Fitting a minibinder to a bacterial antiterminator

A surface that mixes oily side chains with charges and exposed backbone poses an awkward problem. A binder has to cover the hydrophobic parts while offering hydrogen bonds to the polar groups it takes away from water. This site, on a transcriptional antiterminator from Bacilli (possibly a single domain of it), presented such a mixture across helices and loops.

The target sequence: MKLKKVYNNNVVLAENSRNLEHIIIGRGIAFNKKIGDLIEDTKIEKLFVLQSAQTMNSFLKLMDEIPINHLELTNKLIEAAEKKLSVKFDDSVYIGLADHINYALERNKNKTDVKNALLWEIKQFYKKEFEAALESLKIIHYYENVMLSEDEAAFITLHFVNAQQNGIEMQQTILSTEIIHEIITIIRYQFKMELNEDSLNYARFVSHLKFFLRRVFANEHTTSNNLSLFKDIVLKFPEIFACVAKIVTHLEKRLKIKVHEEEKFYLILHINRIIN

The starting design, a 94-residue minibinder: MIKELIEEQPPMPMKFKDGSFIIMRLTFIASIDEDKITVKIEGEDQSAELEVPSSTPLEEVEERLRELLESKGFDPMIILYNVKLFRNFYEEVS

In silico complex, binder last:
């Protein structure tokens, strides 16, 4: 690759033989180099192809402000997380996480701990990514001698998750967890009992709710001719039907949808299994 | 008595379908006094402010905040985070 522009001693723009521009990060990558010189491959720590001019300009501003040791640390965090999760993150994770890590380290010098408003939800729904983020805290502690809180691990988790999905997908995931918790609460109050969260029937019910909510978010509708089965099951399970009516009212209000008869039927069957 | 929370949020990622992204740097500002509840969310190019009577039920404040942020074009994840942040503040000071 040939050097095209120097931003600082550690960050350059280069072109390959196809005139494709790359941002290259490495300690001393620009030392004693002129425009048109070849980049020393042994100094390349990270290499990017950025897809938009807006992303490029934001990135370049941040890279000038962030110390090289924080950029190197960020690369170590990403590599460890990619290995632990067996994934390849979008390159945007480097930029977002580098900015966040730099911010967190500077904030730690000047302020007390930050709180993550979604800490509980993140720990429940993004367990694998949260575990990778806890490992990231250990790596930060080793290199920077700072132990950041699990609230910071929750923020790091959001960067890892965003590198794999968009904000709409994340909102839907967290919203599903909240709605399922609300439904479980309705059942507990209706039957004045604790549910065995370790049981297979509980796991099947939760799985059913997740699939239902995924269809709702995808605007998919079920069609069915099972109305006669629904009438029979309502007569058999009047107290469970009363519970399902409360759940349906809650869902229709919360999600602004219509819950069809076959879904009410499956709710009755699942609830009957978990309360008996 | 006035209860306040001012939180400068850590940089929050948002990725668009075309592969572009931005980093959201927002300040959350909420206050509750005997007369009113005020919630402000401020960024470089976006801002939103909600003011309601202090007698407004929590669930209604959350819904109005969500609707306001949706109308201003905030990312769905940012909306969820800030609505939850308000709930946590409200429950702490109540």
């Amino acid at each position: 690759m040939k050097l095209k522009k120097v931003y600082n001693n550690n960050v350059v723009l280069a072109e390959n033989s196809r005139n494709l521009e790359h941002i290259i990060i490495g300690r001393g990558i620009a030392f004693n180099k002129k425009i048109g010189d070849l980049i020393e491959d042994t100094k390349i720590e990270k290499l990017f192809v950025l897809q938009s001019a807006q992303t490029m300009n934001s990135f370049l501003k941040l890279m000038d402000e962030i110390p090289i040791n924080h950029l190197e640390l960020t690369n170590k965090l990403i590599e460890a997380a990619e290995k632990k999760l067996s994934v390849k993150f979008d390159d945007s994770v480097y930029i977002g996480l580098a900015d966040h890590i730099n911010y967190a380290l500077e904030r730690n010098k000047n302020k007390t701990d930050v709180k993550n408003a979604l800490l509980w939800e993140i720990k429940q729904f993004y367990k694998k990514e949260f575990e990778a983020a806890l490992e990231s805290l250990k790596i930060i502690h080793y290199y920077e001698n700072v132990m950041l809180s699990e609230d910071e691990a929750a923020f790091i988790t959001l960067h890892f998750v965003n590198a794999q999905q968009n904000g709409i997908e994340m909102q839907q995931t967290i919203l599903s967890t909240e709605i399922i918790h609300e439904i479980i609460t309705i059942i507990r109050y209706q039957f004045k009992m604790e549910l065995n969260e370790d049981s297979l029937n509980y796991a099947r019910f939760v799985s059913h709710l997740k699939f239902f909510l995924r269809r709702v978010f995808a605007n998919e509708h079920t069609t069915s001719n099972n109305l006669s089965l629904f009438k029979d099951i309502v007569l058999k399970f009047p107290e469970i039907f009363a519970c399902v009516a409360k759940i349906v009212t809650h869902l229709e209000k919360r999600l602004k949808i219509k819950v069809h008869e076959e879904e009410k039927f499956y709710l009755i069957l699942h609830i009957n299994r978990i309360i008996n | 008595m006035i209860k306040e929370l001012i939180e400068e949020q850590p940089p929050m990622p948002m990725k668009f379908k075309d592969g572009s992204f931005i980093i959201m740097r927002l300040t959350f500002i909420a206050s509750i006094d005997e007369d009113k509840i005020t919630v402000k969310i401020e960024g470089e190019d976006q801002s939103a402010e909600l003011e309601v009577p202090s007698s407004t039920p929590l669930e209604e404040v959350e819904e109005r905040l969500r609707e306001l942020l949706e109308s201003k074009g905030f990312d769905p994840m940012i909306i969820l985070y800030n609505v939850k942040l308000f709930r946590n503040f409200y429950e702490e000071v109540s």

All structures and binding outcomes here were predicted by computer, and none was measured. In each trial a script mutated the best design so far, called the incumbent, and the variant was compared with it.

Trial 1 changed the binder's glutamate 63 to aspartate and tyrosine 81 to glutamate. Glu63, in the first helix, only grazed the target's Lys256. Tyr81, in the second helix, hydrogen-bonded to the target backbone at Lys115 and Ala117 and lay against Asn116, Ala117, Leu118 and Phe155. The variant's predicted affinity sank far below the incumbent's. No reliable binding arrangement emerged. Losing the tyrosine was the likelier cause, since glutamate offers neither a ring nor a hydroxyl donor, but the two mutations were not tested separately.

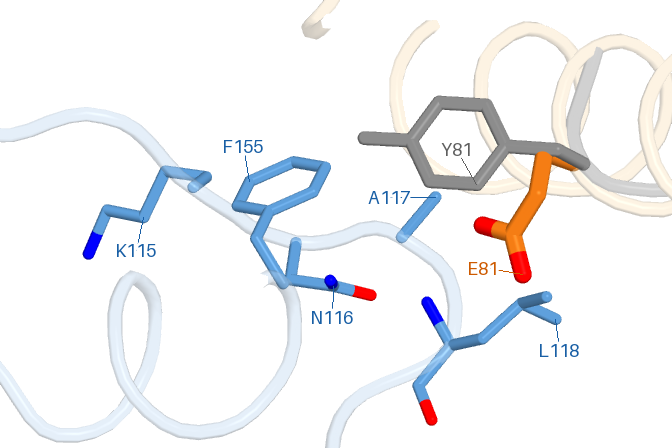
Tyrosine 81 to glutamate, laid onto the earlier pose, with the old side chain gray, the new one orange, and target residues Lys115 to Leu118 and Phe155 blue. Only one of the repeated predictions is pictured each time, with dashes for its possible hydrogen bonds; some don't hold up in repeat predictions, and the text doesn't count them.

Trial 2 changed leucine 85 to valine in the second helix, where the leucine rested on the target's Ala117. The effect on predicted binding was favorable, and the variant became the incumbent. The shorter valine hardly reached Ala117, and contacts with the target's Arg107 and Gly96 disappeared elsewhere. A smaller side chain may have let the helix settle differently, but the contacts did not explain the gain.

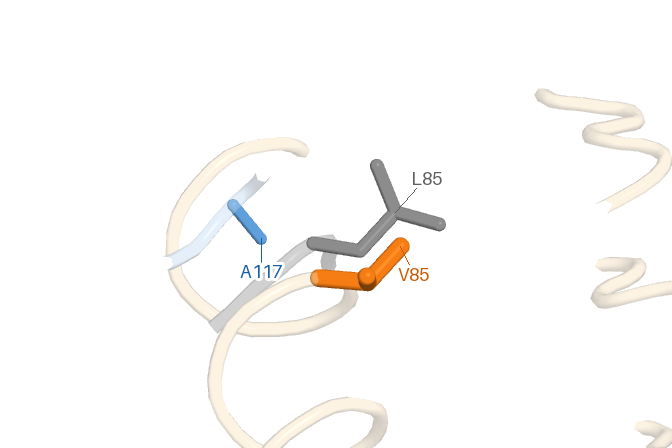
Leucine 85 to valine, beside the target's Ala117.

Trial 3 changed methionine 14 to glutamine and tyrosine 81 to glutamine. Met14, on the second strand, brushed the target's Asn162, while Tyr81 still held the target loop from Lys115 to Leu118. For this variant, modelled binding deteriorated sharply. Gln14 made no lasting contact, and Gln81 only skimmed the loop and Phe155. The binder shifted, gaining salt bridges elsewhere but losing contacts with the target's Ile168 and Gln171. Glutamine is neutral and can donate hydrogen bonds, so the result suggested that the ring's shape and reach mattered, although position 14 may have contributed.

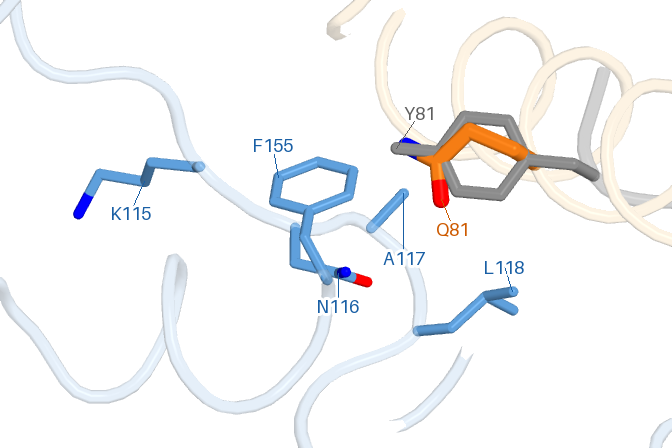
Tyrosine 81 to glutamine, with the target's Lys115 to Leu118 and Phe155.

Trial 4 changed proline 10 to serine, in a binder loop nestled against the target's His100, Tyr103, Val114 and Phe155. The serine variant's expected affinity fell below the incumbent's. Ser10 gained a hydrogen bond to the target's Arg107 but kept only Phe155 of its packing partners. The new bond apparently did not repay the loss of proline's nonpolar ring, which also stiffens the backbone.

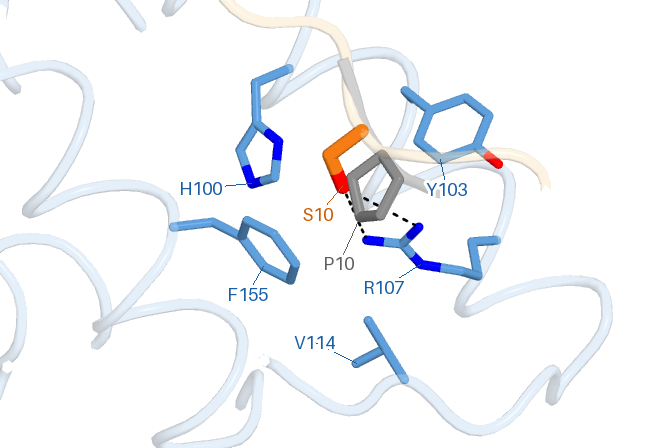
Proline 10 to serine, among the target's His100, Tyr103, Arg107, Val114 and Phe155.

Trial 5 changed proline 11 to asparagine and proline 76 to valine. Pro11, in the same loop, touched the target's Asp99 and Tyr103, with a backbone hydrogen bond to His159. Pro76, in the second helix, touched the target's Ile168 and Gln171, with a backbone hydrogen bond to the latter. The computed effect on binding was favorable, and both mutations were carried forward. Asn11 hydrogen-bonded to Asp99, and Val76 met Gln171 and Leu175. The binder's Arg66 gained a salt bridge to the target's Glu178, though it also neared the like-charged Arg254. Either a polar partner for Asp99 or hydrophobic contact with Leu175 could have helped.

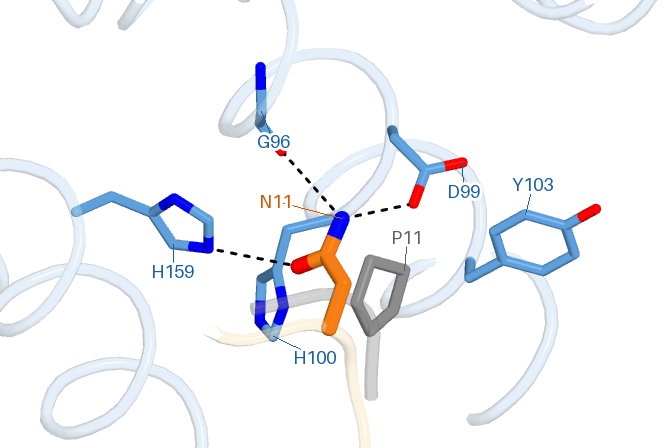
Proline 11 to asparagine, with the target's Gly96, Asp99, His100, Tyr103 and His159.

Trial 6 changed proline 57 to serine and methionine 77 to phenylalanine. Pro57 sat in a loop without regular target contact, whereas Met77, in the second helix, lay among the target's Tyr126, Leu158, Gln171 and Ile174. For this variant, predicted binding deteriorated. Phe77 traded Tyr126 for Leu118, Arg66 lost its salt bridge, and Tyr81 lost its packing against the target's Asn116. The rigid ring may have nudged the helix, or serine may have loosened the loop.

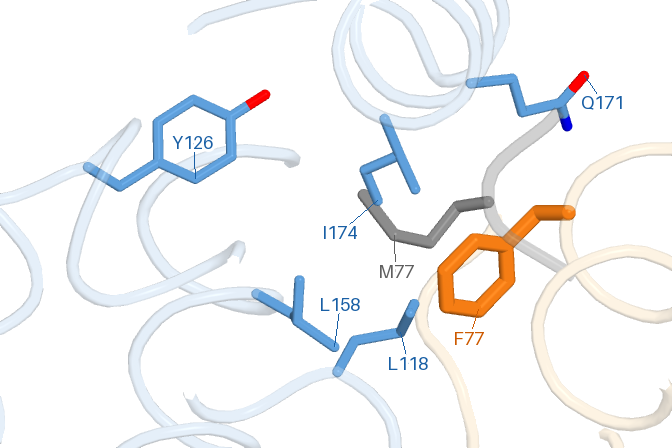
Methionine 77 to phenylalanine, with the target's Leu118, Tyr126, Leu158, Gln171 and Ile174.

Trial 7 again changed methionine 77 to phenylalanine, now with asparagine 11 back to proline. Met77 had the same neighbors as before, and Asn11 was bonded to the target's Asp99. The variant's predicted affinity stayed about level with that of the incumbent, which was retained. Pro11 met the target's Asp99 and Tyr103 and bonded through its backbone to His100, while Phe77 touched Tyr126, Leu158, Val161 and Gln171. Phenylalanine therefore seemed tolerable in this setting, and Asn11 did not look indispensable.

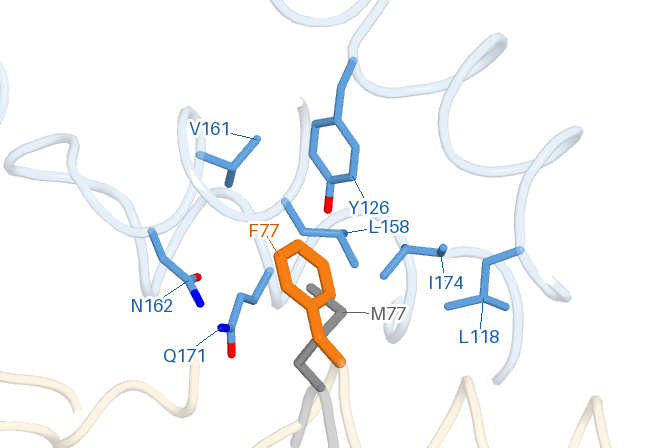
Methionine 77 to phenylalanine, with target residues including Tyr126, Leu158, Val161 and Gln171.

Trial 8 changed aspartate 35 to glutamate, at a binder loop position with no persistent target contact. The effect on modelled binding was severely detrimental. Glu35 did not engage the target either, although Arg66 lost its bridge to the target's Glu178. The contacts did not explain so large a penalty for one extra methylene group.

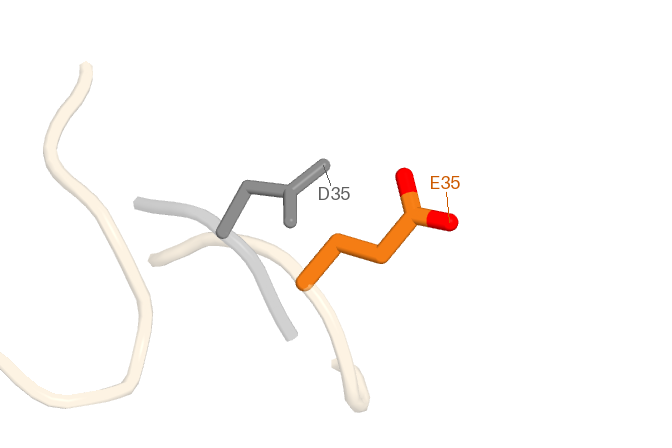
Aspartate 35 to glutamate, with no target residue near enough to draw.

Trial 9 changed lysine 15 to glutamate and lysine 17 to glutamate. Lys15, on the second strand, leaned on the target's Asn162, and Lys17, in the following loop, just reached Ile168. For this variant, computed binding deteriorated greatly. The binder could not be placed with confidence. Two charge reversals might have disturbed either the interface or the fold of an already acidic binder.

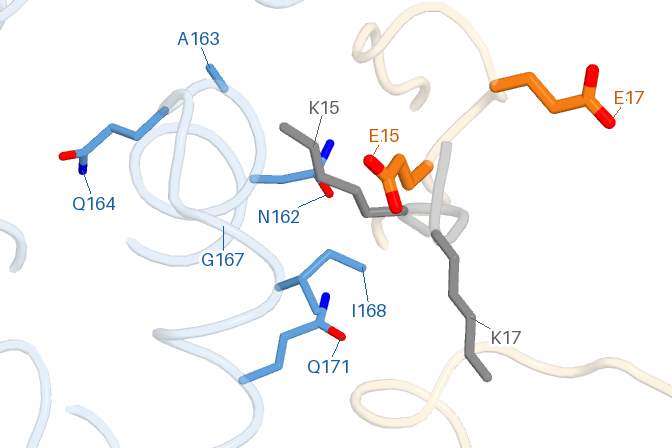
Lysines 15 and 17 to glutamate, laid onto the earlier pose near target residues including Asn162, Gln164 and Ile168.

Trial 10 changed phenylalanine 21 to leucine and tyrosine 81 to tryptophan. Phe21, on the third strand, touched the target's Ser92, and Tyr81 lay between the target's Ala117 loop and Phe155. The variant's predicted affinity dropped far below the incumbent's. Its position on the target was uncertain. Tryptophan is aromatic but bulkier and lacks the hydroxyl, so a ring alone may not have sufficed, though losing Phe21 could also have hurt.

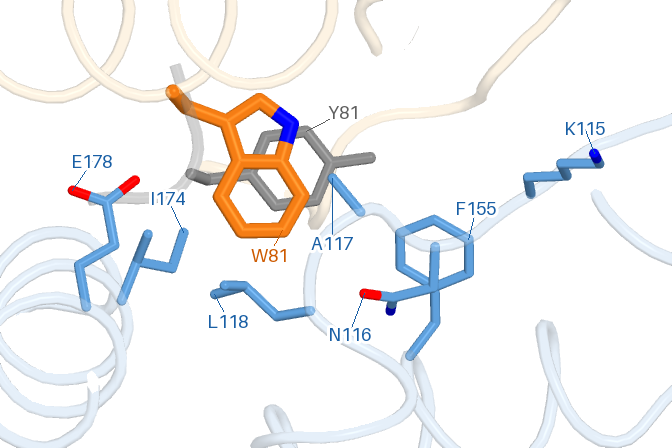
Tyrosine 81 to tryptophan, with the target's Lys115 to Leu118, Phe155, Ile174 and Glu178.

Trial 11 changed arginine 25 to leucine on the third strand and valine 85 to lysine in the second helix. The old residues lightly touched the target's Tyr103 and Ala117, respectively. The predicted effect on binding was strongly detrimental. No dependable complex was found. Arg25 had paired with the target's Asp99 in the starting design, so leucine may have removed a useful charge, while lysine may have crowded Ala117.

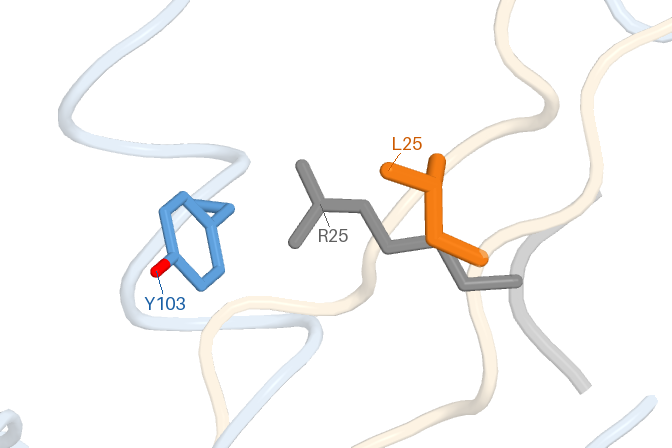
Arginine 25 to leucine, laid onto the earlier pose beside the target's Tyr103.

Trial 12 changed proline 10 to aspartate and proline 13 to tyrosine. Pro10 now rested on the target's Arg107, Val114 and Phe155, and Pro13, on the second strand, on Leu158, His159 and Asn162. For this variant, expected binding deteriorated steeply. There was no trustworthy pose to inspect. A charge beside hydrophobic residues, a bulky ring in a close fit, or a looser backbone could each have been responsible.

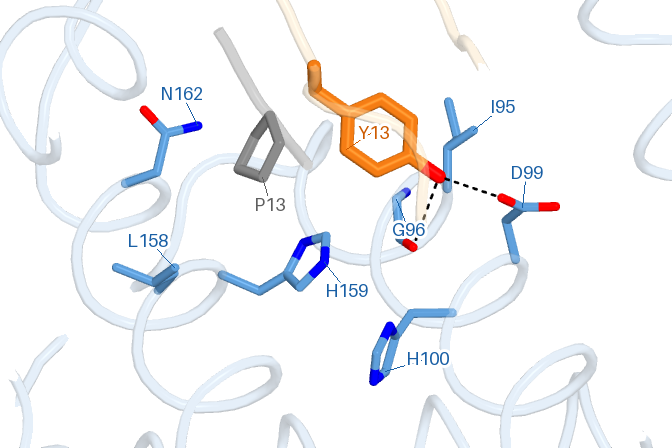
Proline 13 to tyrosine, with target residues including Leu158, His159 and Asn162.

Trial 13 changed proline 10 to tyrosine and arginine 66 to tryptophan. Pro10 occupied the same patch, while Arg66, in the first helix, paired with the target's Glu178 and lay against Arg254. The variant's computed affinity sank far below the incumbent's. Its placement was again unresolved. Any relief from separating two arginines was apparently outweighed, perhaps by the added bulk or the loss of proline or the salt bridge.

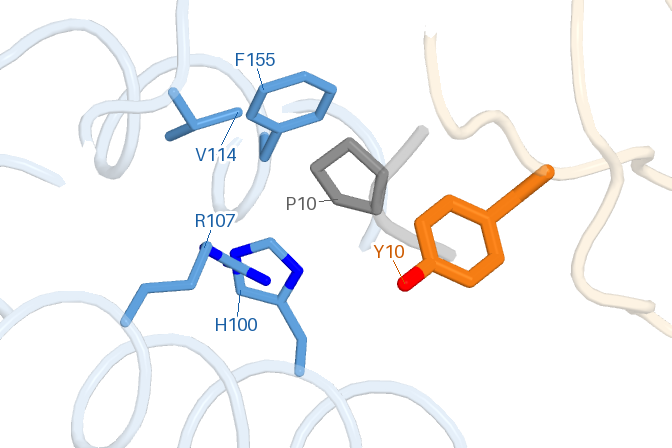
Proline 10 to tyrosine, laid onto the earlier pose with the target's His100, Arg107, Val114 and Phe155.

Trial 14 changed methionine 24 to leucine on the third strand and serine 47 to glutamate on the fifth. Neither residue consistently touched the target. The effect on predicted binding was favorable, and the variant became the incumbent. The new residues also stayed off the interface, but the binder's Glu63 gained a salt bridge to the target's Lys253, and its Leu80 lost contact with the target's Ile174. The benefit was presumably indirect, through the binder's fold or charge, and could not be assigned to either mutation.

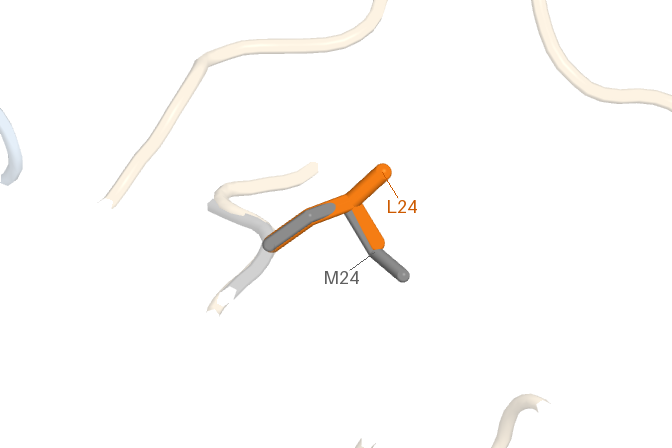
Methionine 24 to leucine, with no target residue close enough to show.

That variant was the best overall, with predicted binding far better than at the start. It carried proline 11 to asparagine, methionine 24 to leucine, serine 47 to glutamate, proline 76 to valine and leucine 85 to valine.

The final sequence: MIKELIEEQPNMPMKFKDGSFIILRLTFIASIDEDKITVKIEGEDQEAELEVPSSTPLEEVEERLRELLESKGFDVMIILYNVKVFRNFYEEVS

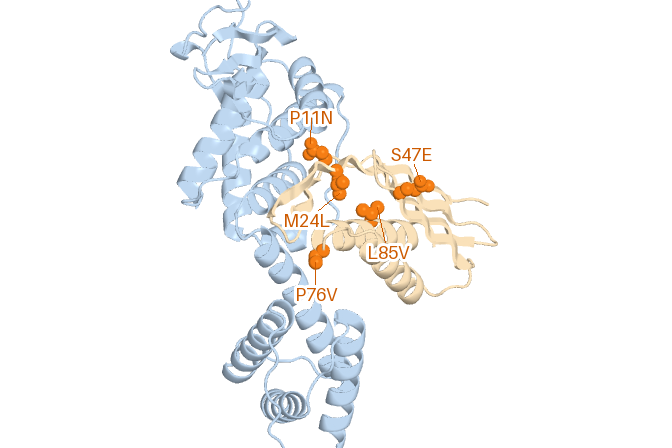
The whole final complex, with the target pale blue, the binder pale orange, and side chains that differ from the start as orange spheres.

The predictions favored a binder with two main footholds. In the second helix, they favored tyrosine at 81, pairing a ring against the target's Leu118 and Phe155 with hydrogen bonds to its backbone. Around it, the best design had hydrophobic residues at 76 and 77, a small valine at 85, and Lys84 facing the target's Glu121. The other foothold ran from binder positions 10 to 15, with compact prolines at 10 and 13, hydrophobic Met12, Asn11 bonding to the target's Asp99 and His159, and Lys15 against its Asn162. Salt bridges from the binder's Arg25 and Glu63 to the target's Asp99 and Lys253 added polar support.

The predictions argued against replacing Tyr81 or Pro10, reversing the charges at 15 and 17, or combining the loss of Arg25 with a lysine at 85, although among these only Pro10 was tested alone. They also favored caution away from the interface, where even exchanging Asp35 for glutamate was costly.